The target is a CHC2 zinc finger domain-containing protein from Anaerotruncus massiliensis, possibly a single domain of it: MNQNDRLLDELRGYLPEYMAQKRMVVGRGKKLIRCINPQHSDSTPSMSYYPKTKKLHCFGCGATYDLFDVIRMDYPDCDSFPRQVKKACELFGVPFPEDFGRDPAASPAPRAGARAAAPA

The starting binder is a nanobody: QVQLQESGGGLVQAGGSLRLSCAASGSISSDDTMGWYRQAPGKQREFVAISIGGQRTYAGSVKGRFTISRDNAKNTVYLQMNSLEPEDTAVYYCNVFIDEEHYWGQGTQVTVSA

Folding the sequences together gives this model.
Amino acid sequence: MNQNDRLLDELRGYLPEYMAQKRMVVGRGKKLIRCINPQHSDSTPSMSYYPKTKKLHCFGCGATYDLFDVIRMDYPDCDSFPRQVKKACELFGVPFPEDFGRDPAASPAPRAGARAAAPA
Amino acid sequence: QVQLQESGGGLVQAGGSLRLSCAASGSISSDDTMGWYRQAPGKQREFVAISIGGQRTYAGSVKGRFTISRDNAKNTVYLQMNSLEPEDTAVYYCNVFIDEEHYWGQGTQVTVSA
Repeated sequence: MNQNDRLLDELRGYLPEYMAQKRMVVGRGKKLIRCINPQHSDSTPSMSYYPKTKKLHCFGCGATYDLFDVIRMDYPDCDSFPRQVKKACELFGVPFPEDFGRDPAASPAPRAGARAAAPA
Repeated sequence: QVQLQESGGGLVQAGGSLRLSCAASGSISSDDTMGWYRQAPGKQREFVAISIGGQRTYAGSVKGRFTISRDNAKNTVYLQMNSLEPEDTAVYYCNVFIDEEHYWGQGTQVTVSA
């Protein structure tokens, strides 16, 4: 695992703390919150954090979100992945690499938080 | 690999009750989520109820009428459906969520006549 992959992995692990700062405390699949998907109108708590993928998952609509997805939703000016990563570094006091996105050994972040369609 | 077998569906008059059962084969932890979804004709599959770690949560449309219960020793989840309405007519699917993946049963038809 290269340095940028370690950075991204560390940052994604802050998702529960980020959600707690939003007053939406999540647990490891055992405490549900209301889904943050704006297209999911039911307010029944159905979303939780899953540490294997470091994502929120909604049992109601099937949506998933990692830390960077939620930052994009909350900070519209963070409209690129490097901006989302930089914002996460600022929020959690982690140094942001000056050459982020130029390291050829770094794995580009997957398209995290792509909304899954509900199963048919 | 998990296999799910639903039972208990059928035809019932409005205001009536049914109890669905789903037996899972394979390794299920008490911390894994078991639950029920449904799909009405021409609609997308929707959440009904889940059980995880003794916590139970319901879709708003069924809260107060449906009760999920779970027998962890038998790897079985139940759905008690009371005060059934024609709008509850659907194929009901058992679901387990293990290692962050969904596993589905074949479905059982519930039909509520006016």

Numbering runs sequentially along each chain, without an antibody scheme. The target's site combines strand residues such as Y50 and H57 with loop residues such as K30, L32, P45, T53 and F59. The nanobody meets it with all three CDR loops and some framework. Every structure and effect on binding here is a computational call, and none is measured. Each design makes swaps in the current lead, the best binder so far, and is compared with it.

## Design 1: T33->V

What does T33->V in CDR1 do to predicted affinity for the target?

Prediction: It raises it. Both the threonine and the valine rest against the target's F59. They are similar in shape, but valine has a methyl in place of the hydroxyl, which probably suits a greasy phenyl ring better. V33 joins the lead.

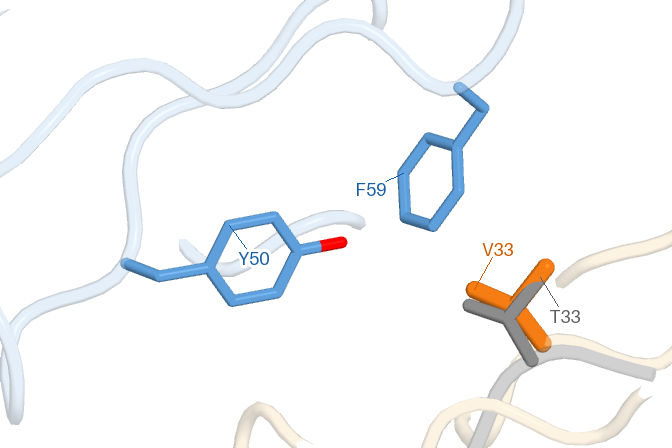
T33->V beside target Y50 and F59, with the old side chain gray, the new one orange and target residues blue. The close-ups each come from a single predicted structure, whose polar contacts are dashed; the text goes by what most predictions agree on, which may be fewer bonds.

## Design 2: F97->H

Would F97->H in CDR3 be expected to disrupt binding?

Prediction: Yes, severely. F97 lies against the target's Y50, H57 and F59, and with histidine the binder has no reliable placement. A smaller, more polar ring seems a poor partner for this aromatic cluster. The lead keeps F97.

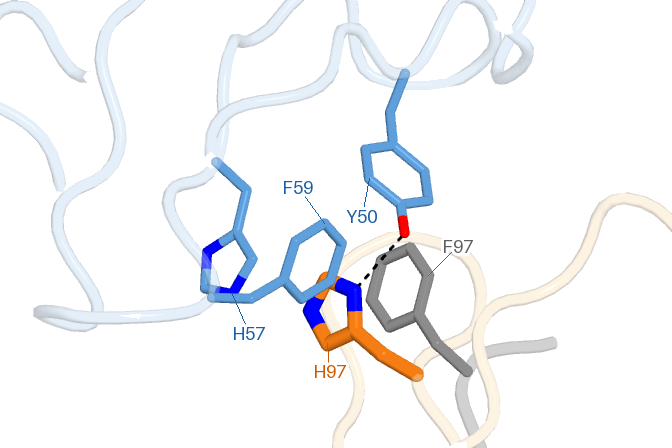
F97->H with target Y50, H57 and F59.

## Design 3: Y58->F and F97->I

Are Y58->F in CDR2 and F97->I in CDR3 likely to make the binder stickier?

Prediction: No, likely about unchanged. The binder shifts position. I97 keeps the target's F59 but leaves Y50 and H57, while F58 lacks the backbone hydrogen bond Y58 made to target T44. Binder Y37 and D99 also lose polar contacts, and binder D31 moves its salt bridge from target K30 to K31. New contacts may offset the losses, but neither swap is kept.

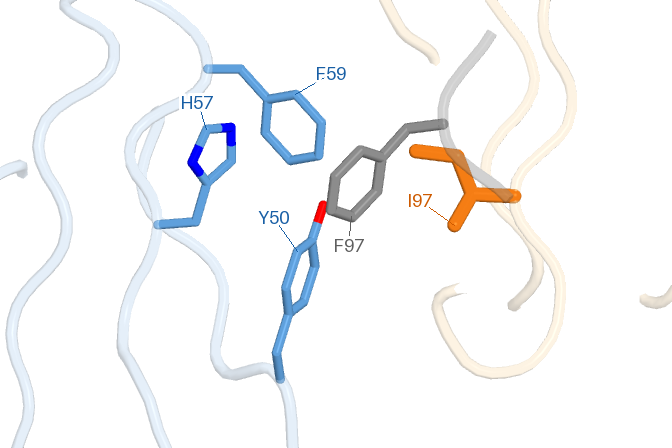
F97->I with target Y50, H57 and F59.

## Design 4: H102->R

What happens to modelled affinity with H102->R in CDR3?

Prediction: It falls. H102 hydrogen-bonds to the target's H57 and leans on F59. Arginine preserves the bond but not the packing, and the salt bridge from binder D31 to target K30 disappears. A compact ring may fill this spot better than a long, flexible chain. H102 stays.

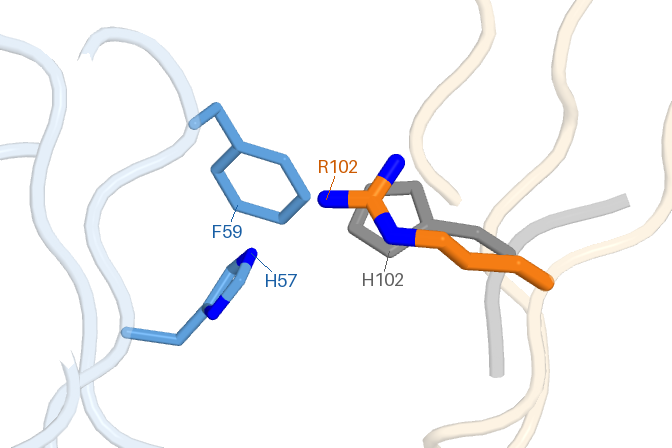
H102->R with target H57 and F59.

## Design 5: E100->D

Would E100->D in CDR3 be expected to disrupt binding?

Prediction: Yes, binding weakens. E100 touches the target's Y50, P51 and K52 and hydrogen-bonds to K52 and T53. Aspartate holds on to Y50 and T53 but loses P51 and K52. The charge is the same, so the shorter reach is the likely cost. The lead is unchanged.

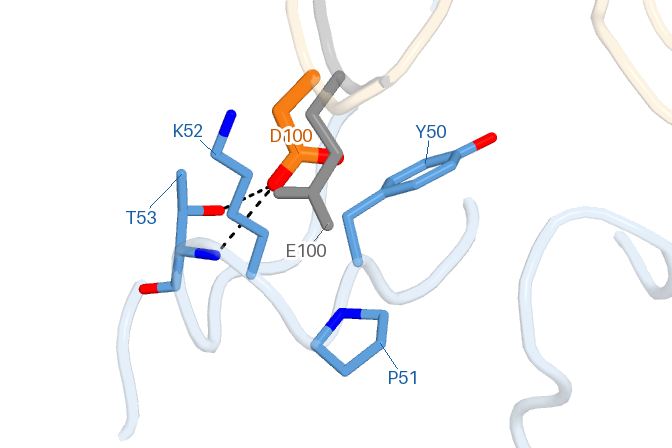
E100->D with target Y50, P51, K52 and T53.

## Design 6: I50->N and A59->R

Are I50->N and A59->R, both in CDR2, likely to make the binder stickier?

Prediction: No, likely far less sticky. Binder I50 sits against target F59, while binder A59 has no consistent partner. After the swaps, no dependable complex emerges. Putting a polar amide beside the phenyl ring is a plausible cause, though the arginine could contribute. Both are dropped.

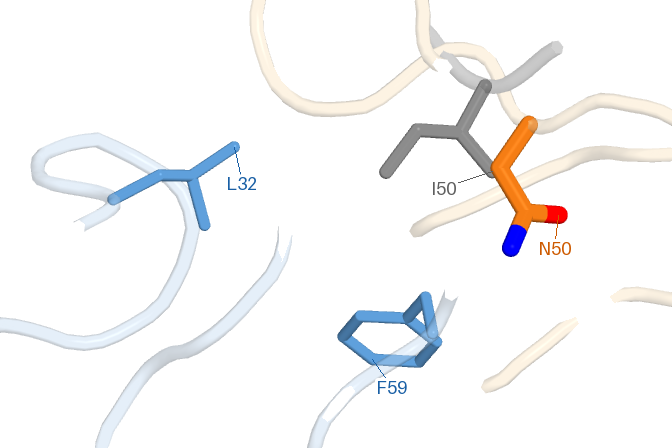
I50->N with target L32 and F59.

## Design 7: E100->K and E101->I

What do E100->K and E101->I in CDR3 do to predicted affinity?

Prediction: They lower it sharply. E100 engages the target's stretch from Y50 to T53, and E101 just grazes K52. With both replaced, the binder's position becomes uncertain. Trading two negative charges for a positive one near target lysines may be unfavorable, but the swaps cannot be judged separately. Neither is kept.

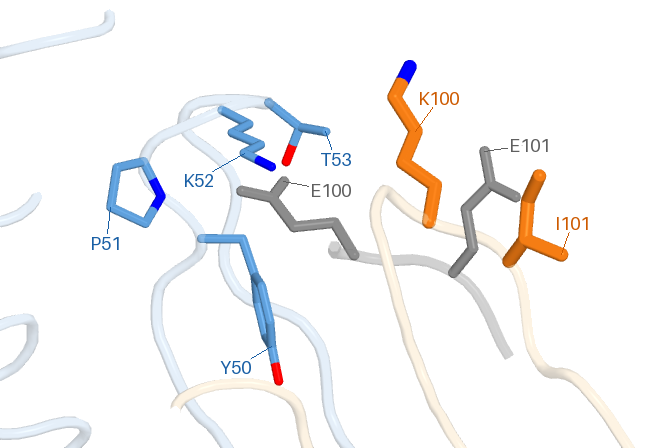
E100->K and E101->I with target Y50, P51, K52 and T53.

## Design 8: Q55->Y

Would Q55->Y in CDR2 be expected to disrupt binding?

Prediction: Yes, binding suffers. Glutamine and tyrosine both contact the target's L32, so the larger ring gains no new partner. The contacts do not explain the decline. Q55 stays.

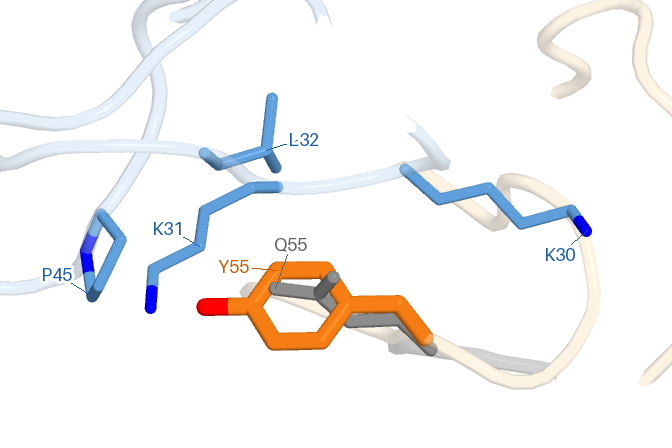
Q55->Y with target K30, K31, L32 and P45.

## Design 9: G53->L

Is G53->L in CDR2 likely to make the binder stickier?

Prediction: Yes, likely stickier. Glycine makes no lasting contact, whereas leucine reaches the target's G29. Binder Q55 gains a hydrogen bond to the backbone of target L32, and binder D31 switches its salt bridge from target K30 to R28. The added side chain may help seat CDR2 against this loop. L53 joins the lead.

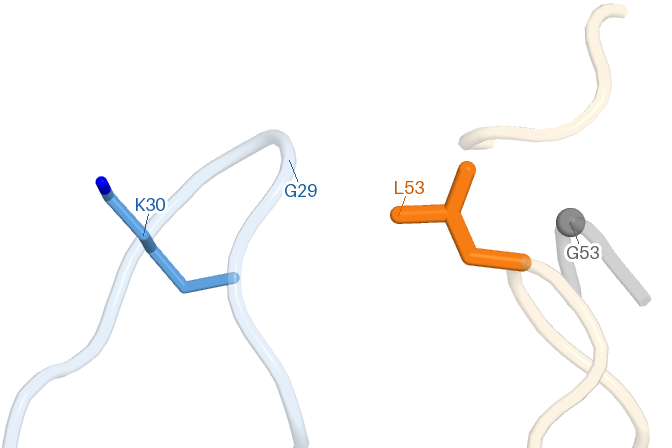
G53->L with target G29 and K30.

## Design 10: I52->L and G54->D

What do I52->L and G54->D in CDR2 do to modelled affinity?

Prediction: They raise it. I52 touches the target's L32, and leucine adds K30. Binder L53 now meets K30 too, binder I50 reaches L32, and the salt bridge from binder D31 returns to K30. Position 54 has no stable contact before or after. Closer packing may explain the gain, as may an extra negative charge near a basic loop, so neither swap gets sole credit. Both are carried forward.

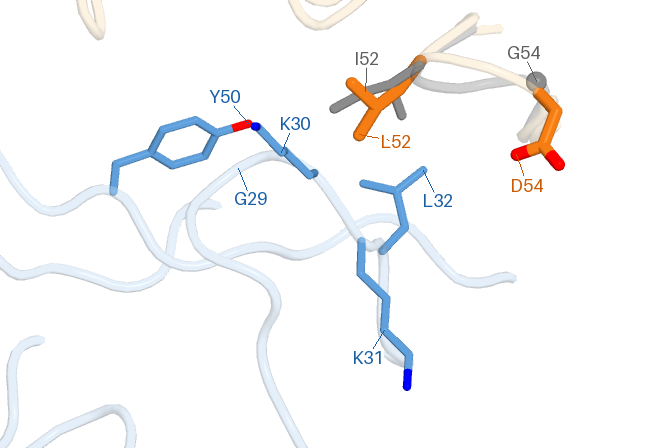
I52->L and G54->D with target G29, K30, K31, L32 and Y50.

## Design 11: D31->S and I50->F

Would D31->S in CDR1 and I50->F in CDR2 be expected to disrupt binding?

Prediction: Yes, badly. Neutral serine gives up the salt bridge to the target's K30. F50 retains target L32 and F59 and adds S46, but binder Q55 and T57 lose their hydrogen bonds to the backbone of target K30, L32 and P45, despite Q55 finding a new one to P45. The lost charge, a bulky ring displacing CDR2, or both could be responsible. The lead stands.

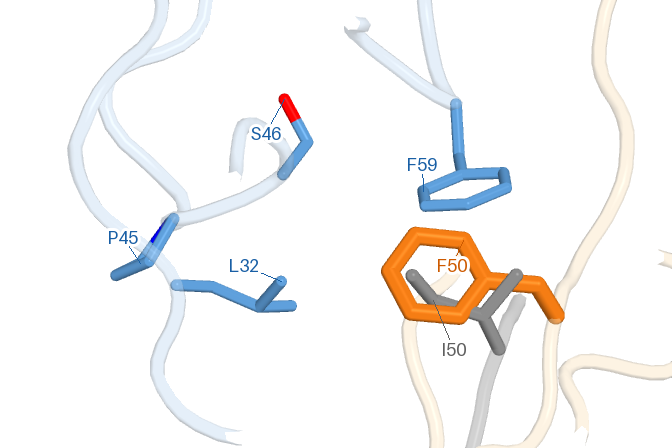
I50->F with target L32, P45, S46 and F59.

## Design 12: E100->F

Is E100->F in CDR3 likely to make the binder stickier?

Prediction: Yes, likely stickier. Glutamate's hydrogen bonds to the target's K52 and T53 go, and the phenyl ring spreads across Y50, T53, K55, H57 and T64. Covering this strand surface seems worth more than polar bonds that compete with water. As with the aspartate, reach appears to matter, and a negative charge is not required. F100 joins the lead.

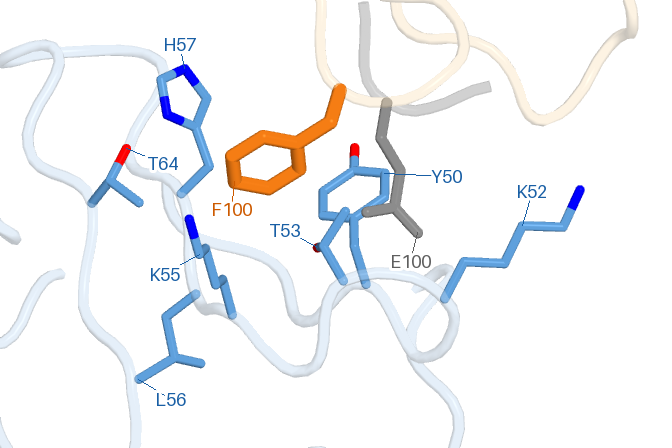
E100->F with target Y50, K52, T53, K55, L56, H57 and T64.

## Design 13: T57->G

What does T57->G in CDR2 do to predicted affinity?

Prediction: It leaves it about unchanged. T57 rests on the target's T44 and P45 and hydrogen-bonds to the P45 backbone, while glycine only brushes them. Binder G60 also loses its bond to target D42. New contacts may compensate, including binder F47 against target F59 and a backbone bond from binder Y58 to target S43. The lead keeps T57.

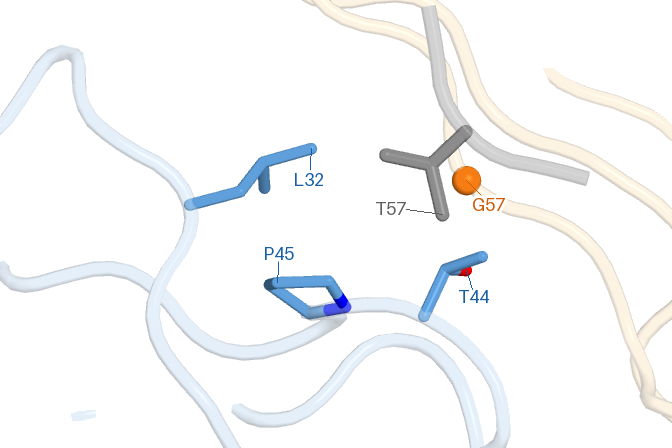
T57->G with target L32, T44 and P45.

## Design 14: Y58->T

Would Y58->T in CDR2 be expected to disrupt binding?

Prediction: No, binding looks undisturbed. Y58 bonds to the target's T44 through its backbone. Threonine scarcely reaches T44, while binder F47 picks up target F59. The tyrosine ring apparently contributes little, but with no gain from the swap, Y58 stays.

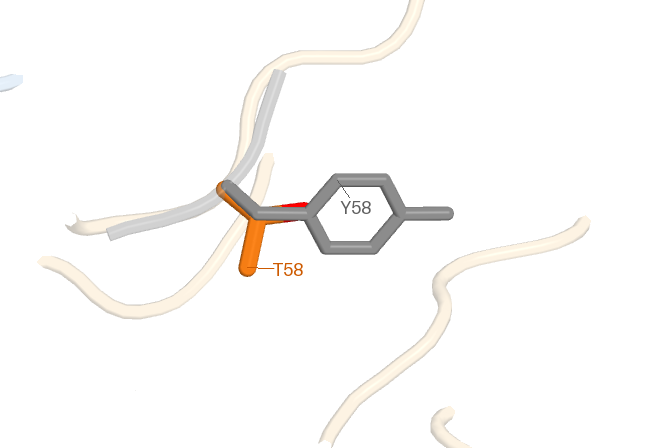
Y58->T, with no target residue near enough to be drawn.

## Design 15: L53->F and D99->T

Are L53->F in CDR2 and D99->T in CDR3 likely to make the binder stickier?

Prediction: No, likely much less sticky. F53 presses on the target's K30, which L53 only skims in the current lead, and binder Q55 loses its bond to the K30 backbone. T99 lacks D99's faint contact with target K52. Crowding or the lost negative charge could matter, but these small changes hardly explain so large a drop. Both swaps are discarded.

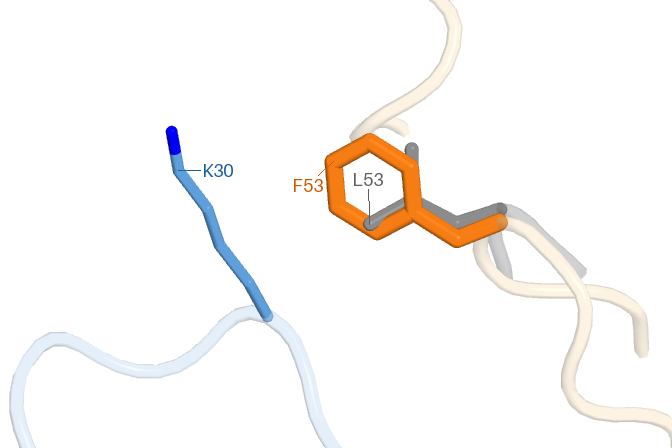
L53->F with target K30.

## Design 16: F97->L

What happens to modelled affinity with F97->L in CDR3?

Prediction: It falls steeply. With leucine in place of the ring lying on target Y50, H57 and F59, no trustworthy binding arrangement is found. Hydrophobicity alone seems insufficient, so shape probably matters. Isoleucine is tolerated in design 3, but in an earlier lead, with a second swap and a shifted binder. F97 stays.

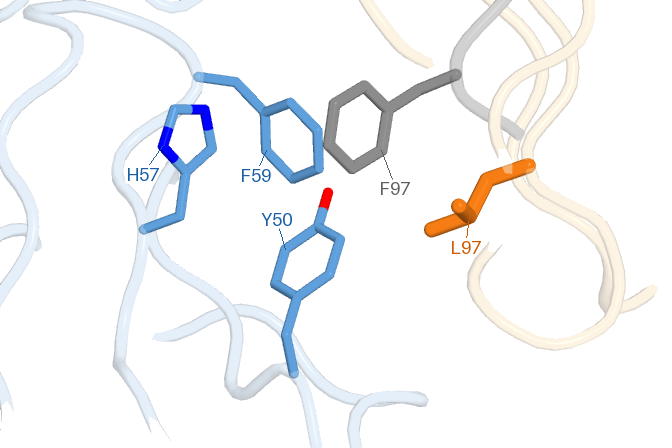
F97->L with target Y50, H57 and F59.

## Design 17: D31->N and F100->L

Would D31->N in CDR1 and F100->L in CDR3 be expected to disrupt binding?

Prediction: Yes, severely. N31 still touches the target's K30 but cannot form a salt bridge. L100 keeps most of the ring's partners but misses target T64, and binder H102 comes off target F59. Lost charge and reduced coverage may both contribute. Neither swap is kept.

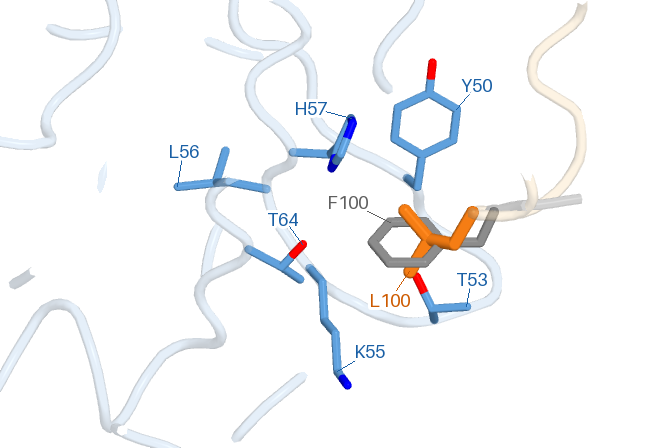
F100->L with target Y50, T53, K55, L56, H57 and T64.

## The final lead and what the target wants

The best overall is design 12, carrying T33->V, I52->L, G53->L, G54->D and E100->F. It is predicted to bind far better than the starting nanobody, with a confidently modelled interface.

Its sequence is: QVQLQESGGGLVQAGGSLRLSCAASGSISSDDVMGWYRQAPGKQREFVAISLLDQRTYAGSVKGRFTISRDNAKNTVYLQMNSLEPEDTAVYYCNVFIDFEHYWGQGTQVTVSA

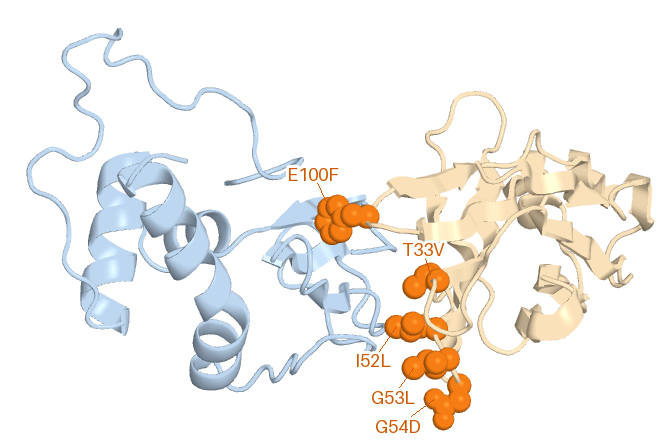
The final complex, with the target pale blue, the binder pale orange and side chains that differ from the start as orange spheres.

The predictions favor close, largely nonpolar packing on the target's Y50, H57 and F59. On the binder, that means valine at 33, isoleucine at 50, histidine at 102 and phenylalanine at 97, with another phenylalanine at 100 extending toward target K55 and T64. Framework Y37 adds a hydrogen bond to the F59 backbone.

At the target's K30 to L32 loop, they favor binder leucines at 52 and 53, glutamine at 55 for backbone hydrogen bonds, and aspartate at 31 for the salt bridge. Both designs that remove D31 fare far worse, though each includes another swap. Binder D54 is retained without separate evidence of benefit, and positions 57 and 58 appear to tolerate smaller side chains.

The predictions argue against histidine or leucine at binder position 97, aspartate at 100, arginine at 102 and tyrosine at 55. On evidence from paired swaps only, they also discourage asparagine or phenylalanine at 50, phenylalanine at 53, lysine or leucine at 100, and removing the acidic side chains at 99 and 101.